Designing a minibinder against ribosomal protein L7ae

The target is 50S ribosomal protein L7ae from Vibrionales, or possibly one domain of it.

Target sequence: MTPLTFNFDTFDHHAHITSINSVPTQATQFWKRISELSHQNQWILFTAQCPRPSMKQLTRFNTCSSKVIHMKASSYQSEFEIAIKAIQSGNASAVVVSSNIDEFGQRQLNILAKKHQCEVFFTEHSSQVLH

The binder is an 81-residue minibinder that starts as: MSVKEIFFKFFSKGIKLYNKIKKKKDEDIDEDKIDEIIEFAVKKIKKKIKKKKIKDQKKIIKEGKKKLKFFLENIEDSYAQ

Structure prediction before any mutation:
């Protein structure tokens, strides 16, 4: 039960060239799995702290974009609390969360996701904070 | 129809209406409007669960409203077109 941690923002700049002649990356594996999950009658949720997926990324991997939701930041709840509620909703096949959550919290989210037949993915934090 | 499929349809009705209203207004949707969207979704789902026992219908509606409210209060972007 190992969290997948990677920065999917950079895929748009390099994927066209590297995917032709290279071994699949963690980013490619993530989007392929998201695409598979997006064809179920369940939602794909990204927390506010995750980079916002682009339509190019979704289209490249034949993802059902109508299943994708990017959530807004909360002034009252942590990303961890929101991730728990998203998993517990029972309507998500995937919840994508930033890697700001510590290792213990990540293990707890993975356990909870298995209980709810949901997959949790951990991605690199958005760099927008420095501006 | 499983409970999970019912909740997915519930959410789909609510999220579609949310997107339509947000596109028309081009502004944040307040709590009163969110409650209106939830009641719209409830009306639609009641038709799909009429064959279930009354106690199950009440439970589904209660849980569905709570979960849908969480979603609508926390959506920034939906990629539904």
């Amino acid at each position: 039960m190992t969290p997948l941690t990677f920065n999917f923002d950079t895929f748009d700049h390099h994927a066209h060239i590297t995917s032709i002649n290279s071994v699949p990356t963690q980013a490619t594996q993530f989007w392929k799995r998201i695409s598979e999950l997006s064809h179920q009658n369940q939602w794909i949720l990204f927390t506010a702290q995750c980079p916002r997926p682009s339509m190019k990324q979704l289209t490249r991997f034949n993802t059902c974009s109508s299943k994708v939701i990017h959530m807004k930041a909360s002034s009252y709840q942590s990303e961890f609390e929101i991730a728990i509620k998203a998993i517990q909703s029972g309507n998500a096949s995937a919840v994508v969360v930033s890697s700001n959550i510590d290792e213990f919290g990540q293990r707890q989210l993975n356990i909870l996701a298995k209980k709810h037949q949901c997959e949790v993915f951990f991605t690199e934090h958005s760099s927008q904070v420095l501006h | 129809m499983s409970v999970k499929e019912i909740f997915f349809k519930f959410f789909s009705k609510g999220i579609k209406l949310y997107n339509k209203i947000k596109k028309k207004k081009d502004e944040d949707i307040d709590e009163d409007k969110i409650d209106e969207i939830i009641e719209f979704a409830v009306k639609k789902i009641k038709k799909k669960i009429k064959k279930k026992k009354i106690k199950d219908q009440k439970k589904i509606i209660k849980e569905g409203k709570k979960k849908l409210k969480f979603f609508l209060e926390n959506i920034e972007d939906s990629y539904a077109q």

The site centers on a target strand running from Val68 to Met71, with Trp43, Arg52 and Ser89 around it. The binder brings its first and third helices to this surface and lays a short strand alongside the target's. All structures here are computed, and every outcome is a judgment of a predicted interface, not a measurement. Each variant is built on the best design so far and compared with it. Substitutions are always in the binder.

The first variant has tyrosine in place of Asp77, in the binder's strand, and ranks about the same as the start. Aspartate forms a salt bridge with target Arg52, whereas tyrosine packs against it, and both keep the backbone hydrogen bond to target His70. The two ways of meeting an arginine seem comparable here. The starting design stays.

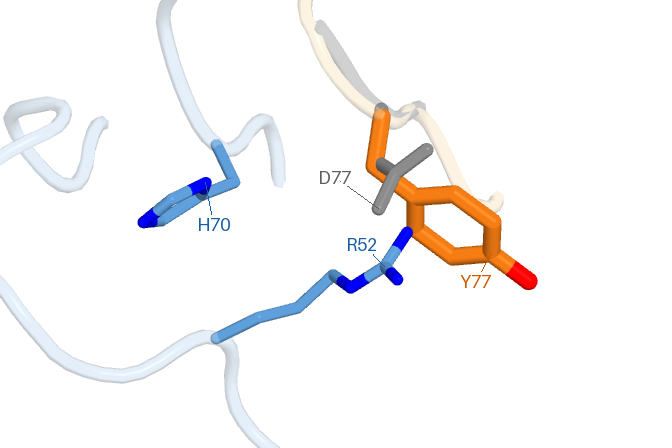
Tyrosine in place of Asp77 near target Arg52 and His70, with the old side chain gray, the new one orange and target residues blue. The close-ups each come from a single predicted structure, whose polar contacts are dashed; some don't hold up in repeat predictions, and the text doesn't count them.

Aspartate in place of Glu5 in the first helix, with leucine in place of Phe71 and phenylalanine in place of Asn74 in the third, is predicted to destabilize the complex greatly. Phe71 had packed on target Leu45 and Ser89, Asn74 had a backbone bond to target Lys72, and Glu5 had no steady partner. The variant cannot be placed reliably, so the cause is unclear. It is dropped.

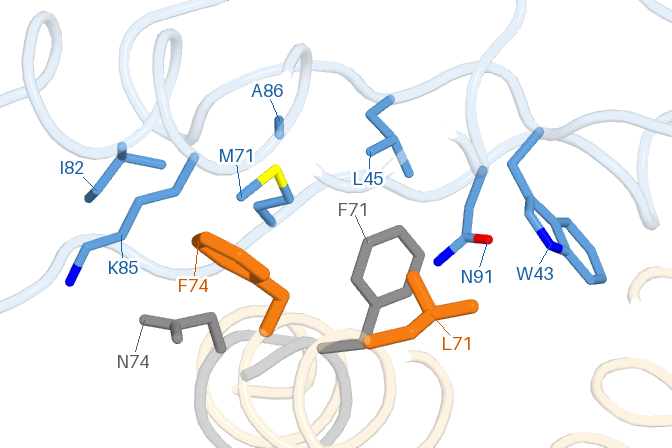
Phenylalanine in place of Asn74 and leucine in place of Phe71, with target Trp43, Leu45, Met71 and Ile82.

With tryptophan in place of Phe70, in the third helix, predicted affinity is essentially unchanged. The larger ring keeps target Met71 and Lys85 and also reaches Ile82 and Ala86, but binder Lys67 loses its hold on target Ser89. Gain and loss may cancel, and phenylalanine remains.

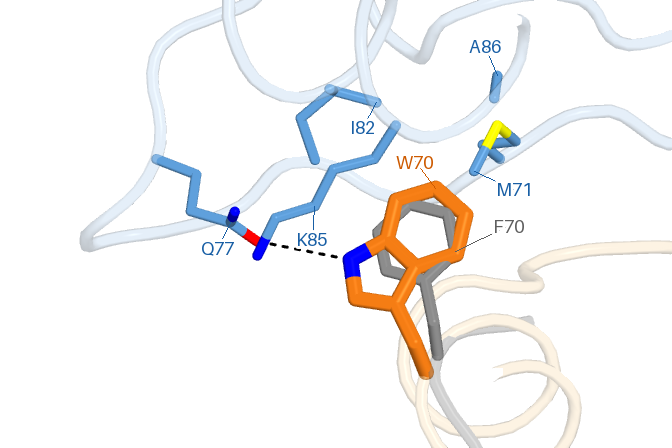
Tryptophan in place of Phe70, with target Met71, Ile82, Lys85 and Ala86.

Next come methionine in place of Phe8, valine in place of Glu73 and glycine in place of Ala80. The variant ranks lower and is set aside. In the first helix, Phe8 had lain against target Asn41, Gln42, Trp43 and Lys67. Glu73 had bonded through its backbone to target Lys72, and Ala80, near the chain's end, had touched target Ser66. The new arrangement is too uncertain to show which change matters.

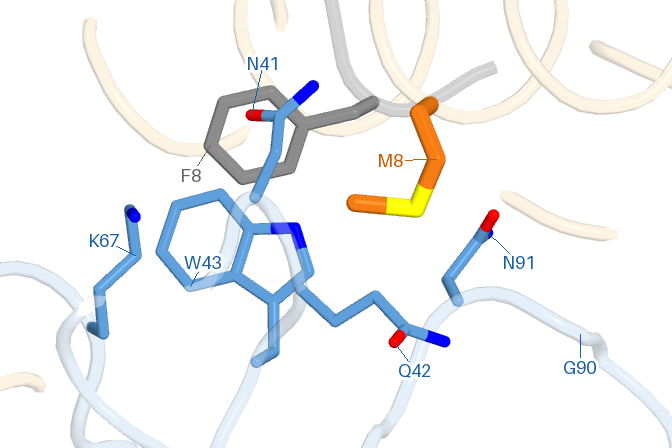
Methionine in place of Phe8, with target Asn41, Gln42, Trp43 and Lys67.

Predicted affinity decreases with arginine in place of Lys4, glutamine in place of Phe71 and glutamine in place of Glu73. Lys4, in the first helix, had rested on target Gln42. A polar amide may be a poor match for target Leu45, which Phe71 had covered, but with no dependable model of the complex this is a guess. None is kept.

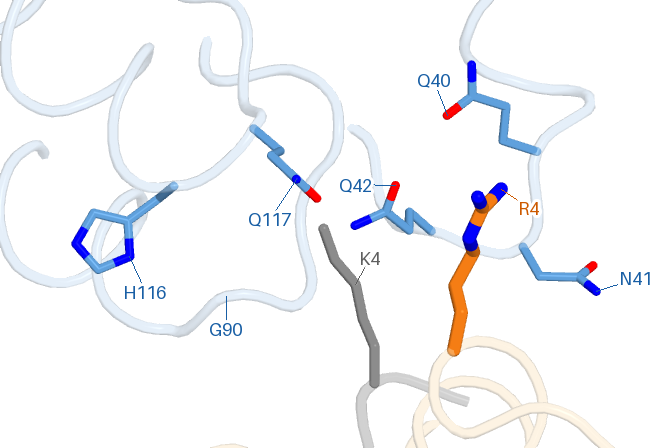
Arginine in place of Lys4, with target Gln40, Asn41, Gln42 and Gly90.

Glutamine in place of Tyr79, just past the binder's strand, ranks lower. Tyrosine packs among target Pro53, Met55, Leu58, Ser65 and Val68 and hydrogen-bonds to the backbone of Pro53. Glutamine keeps the backbone bond to Val68 but touches only that residue and Ser65. It probably leaves a largely hydrophobic pocket underfilled, and a new hydrogen bond from binder Lys4 to target Gln42 does not compensate. Tyr79 stays.

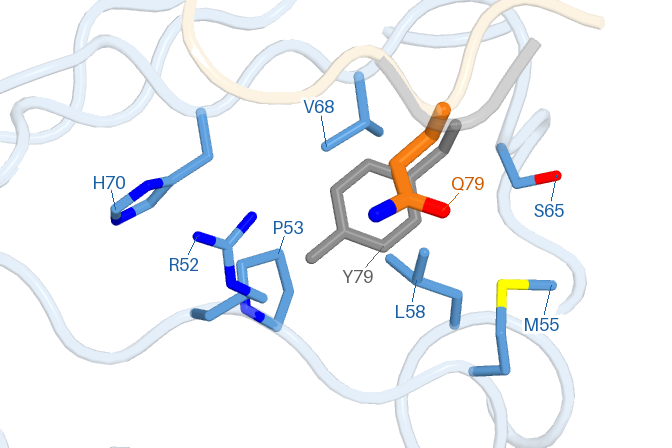
Glutamine in place of Tyr79, with target Pro53, Met55, Leu58, Ser65 and Val68.

A variant with methionine in place of Phe8, isoleucine in place of Asn74 and tyrosine in place of Ala80 ranks far lower and is discarded. It removes the ring beside target Trp43, puts a beta-branched residue at the end of the third helix and adds bulk near target Ser66. Any of these could hurt, and no clear binding mode emerges to tell them apart.

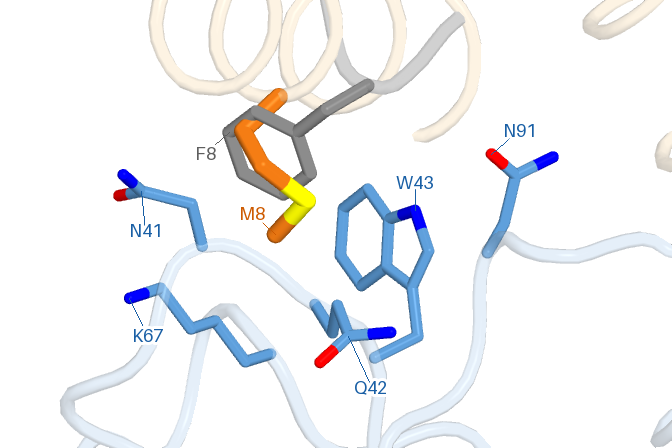
Methionine in place of Phe8, with target Gln42, Trp43, Lys67 and Asn91.

Histidine in place of Lys4, leucine in place of Tyr79 and methionine in place of Ala80 are together predicted to destabilize the complex. Leucine is hydrophobic, but it lacks tyrosine's reach and the hydroxyl that could bond to target Pro53. That explanation is tentative, since three residues change and the binder's position is unresolved. The start remains the best design so far.

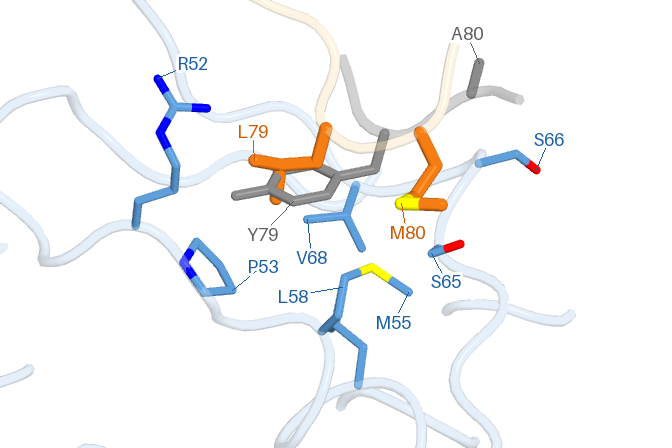
Leucine in place of Tyr79 and methionine in place of Ala80, with target Pro53, Leu58, Ser66 and Val68.

With alanine in place of Lys48, phenylalanine in place of Asn74 and tyrosine in place of Asp77, predicted affinity increases. Phe74 keeps the backbone bond to target Lys72 and adds packing on target Met71, Lys72, Ser74 and Ile82. Tyr77 again lies against target Arg52, while position 48, in the second helix, has no steady contact before or after. Covering hydrophobic surface with Phe74 is a plausible source of the gain, though no variant isolates it. All three substitutions are carried forward.

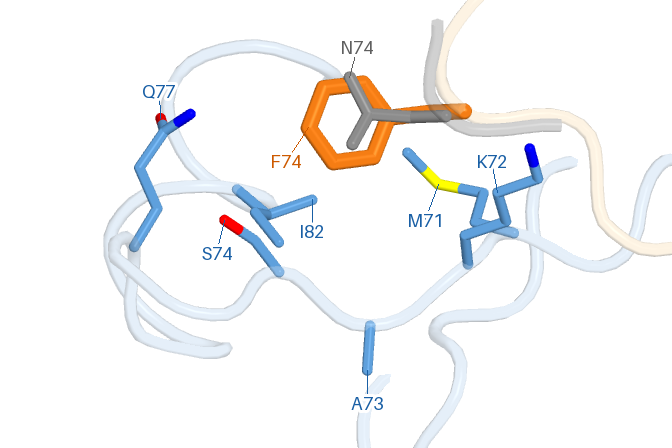
Phenylalanine in place of Asn74, with target Met71, Lys72, Ser74 and Ile82.

On this background, leucine in place of Phe71 ranks higher and joins the best design so far. Both side chains pack on target Trp43 and Leu45, but leucine touches Asn91 instead of Ser89. Binder Phe11 and Ile75 lose contacts with target Trp43 and Ile69, so any benefit may come from fit more than coverage. Leu71 and Phe74 also appeared together in the much weaker-ranking second variant, a sign that the surrounding sequence matters.

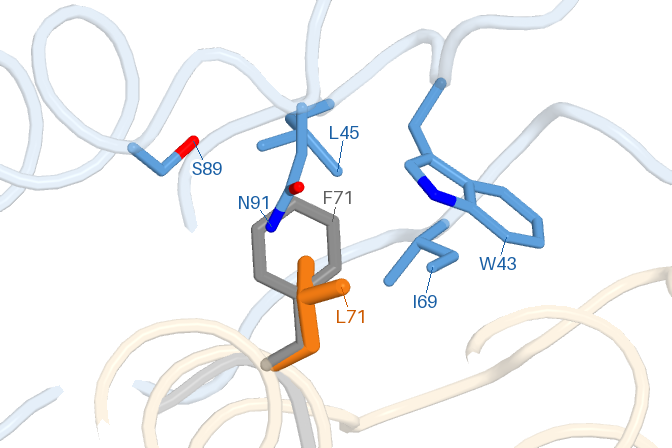
Leucine in place of Phe71, with target Trp43, Leu45, Ser89 and Asn91.

Methionine in place of Phe8, tyrosine in place of Phe11 and tryptophan in place of Asp28 bring a large decrease in predicted affinity. Met8 keeps the ring's partners, and Tyr11, one turn along, adds target Trp43 to its contact with Asn91. Trp28, in a loop, gives up aspartate's salt bridge to target Lys72 and finds no replacement. The lost charge pair or the lost ring at position 8 could be responsible. The variant is not retained.

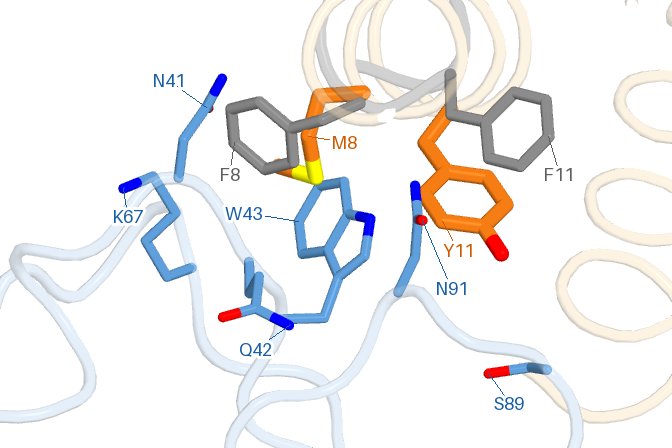
Methionine in place of Phe8 and tyrosine in place of Phe11, with target Trp43, Lys67 and Asn91.

The combination of leucine in place of Lys4, tyrosine in place of Lys67 and leucine in place of Phe74 ranks much lower. Leu4 packs on target Gln42, but Tyr67, in the third helix, loses lysine's hydrogen bond to the backbone of target Ser89. Leu74 still meets target Met71 and Ile82 but no longer packs on Lys72 or Ser74, and binder Glu76 loses a hydrogen bond to target His70. These losses may add up, and the changes are dropped.

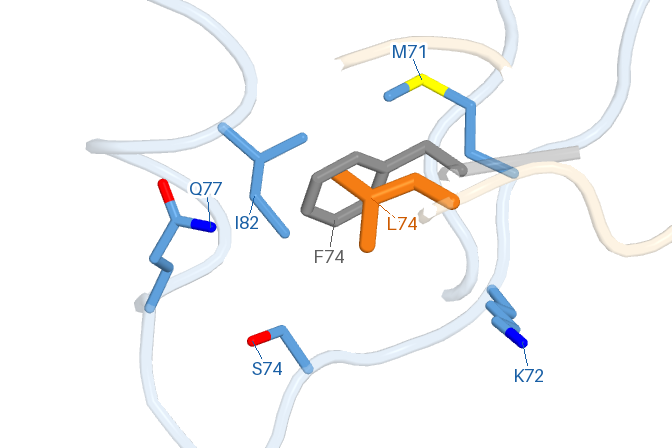
Leucine in place of Phe74, with target Met71, Lys72, Ser74 and Ile82.

Serine in place of Lys4, leucine in place of Tyr77 and aspartate in place of Tyr79 are predicted to destabilize the complex severely. Lys4 had only grazed the target, but both tyrosines had packed on target Arg52. A short, charged aspartate should suit the pocket by target Met55 and Leu58 poorly, although there is no trustworthy structure to check. The best design so far stands.

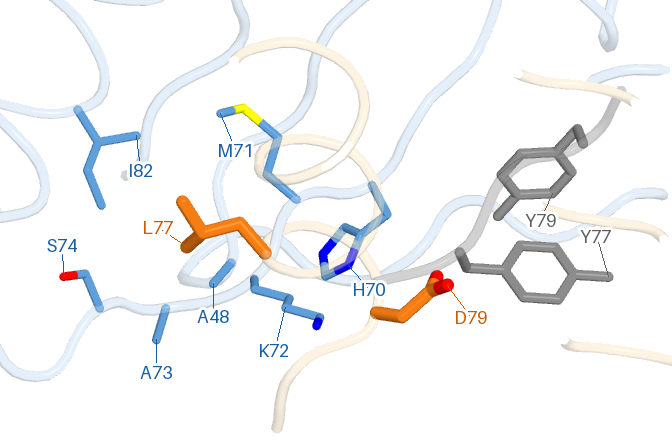
Aspartate in place of Tyr79 and leucine in place of Tyr77, laid onto the earlier design's pose, with target His70, Met71, Lys72 and Ile82.

Predicted affinity decreases sharply with asparagine in place of Ser12, leucine in place of Phe70 and phenylalanine in place of Ala80. Ser12, in the first helix, had touched target Trp43, Phe70 had spanned target Met71, Lys85 and Ala86, and Ala80 had brushed target Ser65 and Ser66. The model settles on no convincing orientation, leaving the cause open. All three are left behind.

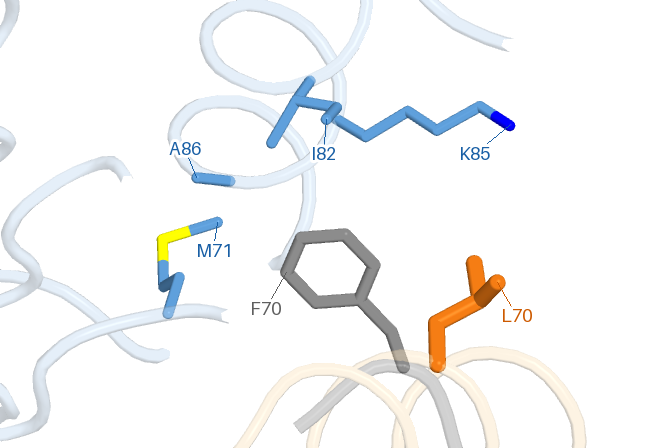
Leucine in place of Phe70, with target Met71, Ile82, Lys85 and Ala86.

Glutamate in place of Ser78, in the binder's strand, ranks lower and is not kept. Both residues merely skim target Val68 and Ile69, so the new charge gains no partner. Binder Tyr79 loses its packing on target Arg52 while binder Phe70 gains target Ser89. These shifts explain little.

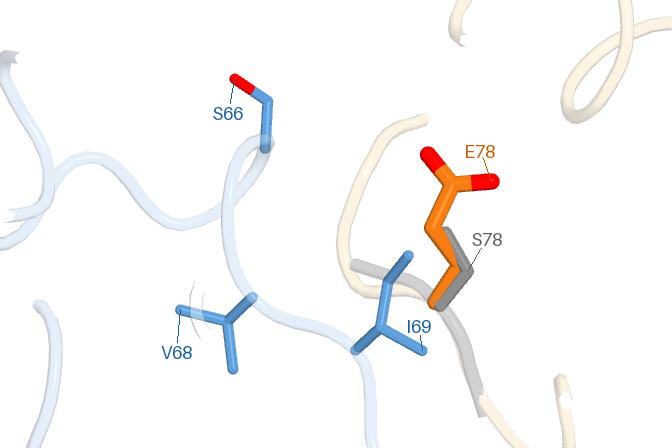
Glutamate in place of Ser78, with target Ser66, Val68 and Ile69.

Valine in place of Ile15, in the first helix, is predicted to stabilize the complex and is carried forward. Both residues pack on target Trp43, and the differences lie elsewhere. Binder Lys67, Phe70 and Ile75 gain contacts with target Gly90, Ser89 and Ile69, respectively, while that lysine loses its bond to target Ser89 and binder Leu71 leaves target Leu45. The smaller side chain may let the helices settle differently.

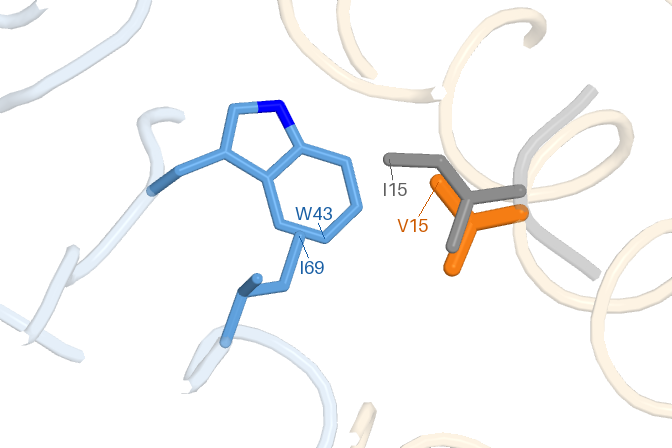
Valine in place of Ile15, with target Trp43 and Ile69.

Alanine in place of Ser12 leaves predicted affinity about where it was. Its methyl group packs on target Trp43, which serine now only brushes, but the extra contact appears too small to matter. Serine stays.

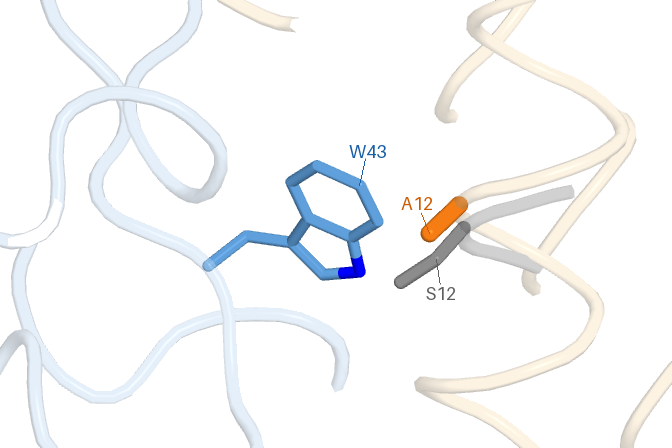
Alanine in place of Ser12, with target Trp43.

With histidine in place of Phe8, the design ranks far lower. Histidine meets the same target residues, Asn41, Gln42, Trp43 and Lys67, while contacts shift around target Ser89 to Asn91. The partners alone do not explain so large a drop. A smaller, more polar ring may pack less well against the tryptophan and cost more to bury. Phe8 is retained.

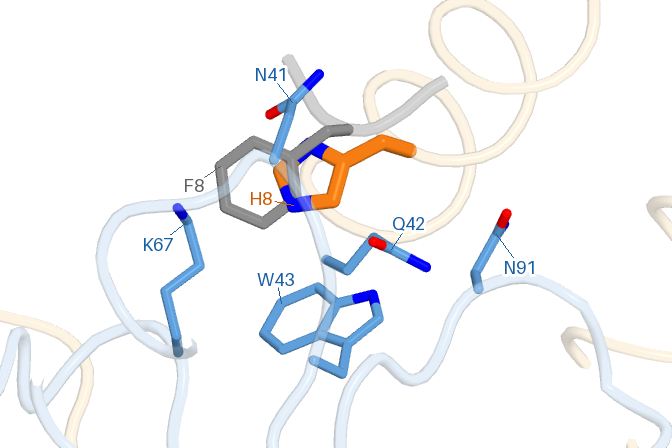
Histidine in place of Phe8, with target Asn41, Gln42, Trp43 and Lys67.

The best design overall carries Val15, Ala48, Leu71, Phe74 and Tyr77. It ranks far higher than the start and has a confidently predicted interface, though whether it really binds is unknown.

Final sequence: MSVKEIFFKFFSKGVKLYNKIKKKKDEDIDEDKIDEIIEFAVKKIKKAIKKKKIKDQKKIIKEGKKKLKFLLEFIEYSYAQ

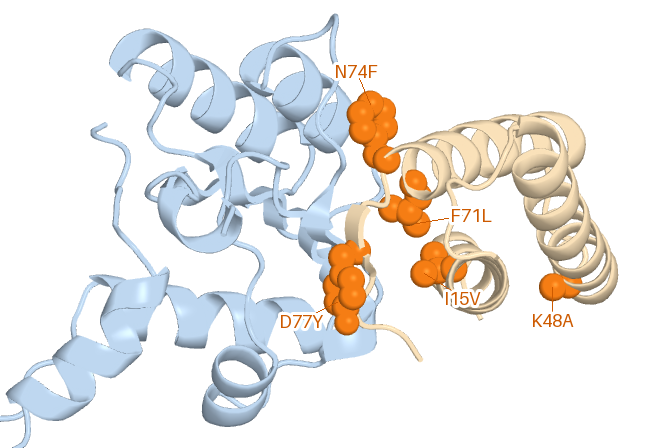
The final complex, with the target pale blue, the binder pale orange and side chains that differ from the start as orange spheres.

For this target, the predictions favor two aromatic anchors: binder Phe8 against target Trp43, and binder Tyr79 in the pocket lined by target Pro53, Met55, Leu58 and Val68. Every variant that replaces either ranks lower, though only histidine at 8 and glutamine at 79 are tested alone. Backbone hydrogen bonds from binder positions 74, 76, 77 and 79 run along target Lys72, His70 and Val68. Binder Glu76 forms a salt bridge with target Arg52, and position 77 accepts aspartate or tyrosine.

Over target Met71 and its neighboring helix, the models favor rings: phenylalanine or tryptophan at binder position 70 and, less certainly, phenylalanine at 74. Around target Trp43, they prefer the smaller hydrophobic residues leucine at 71 and valine at 15, with serine or alanine at 12. They argue against polar replacements for the anchors, against glutamate at 78, and against assuming that more contacts mean higher predicted affinity.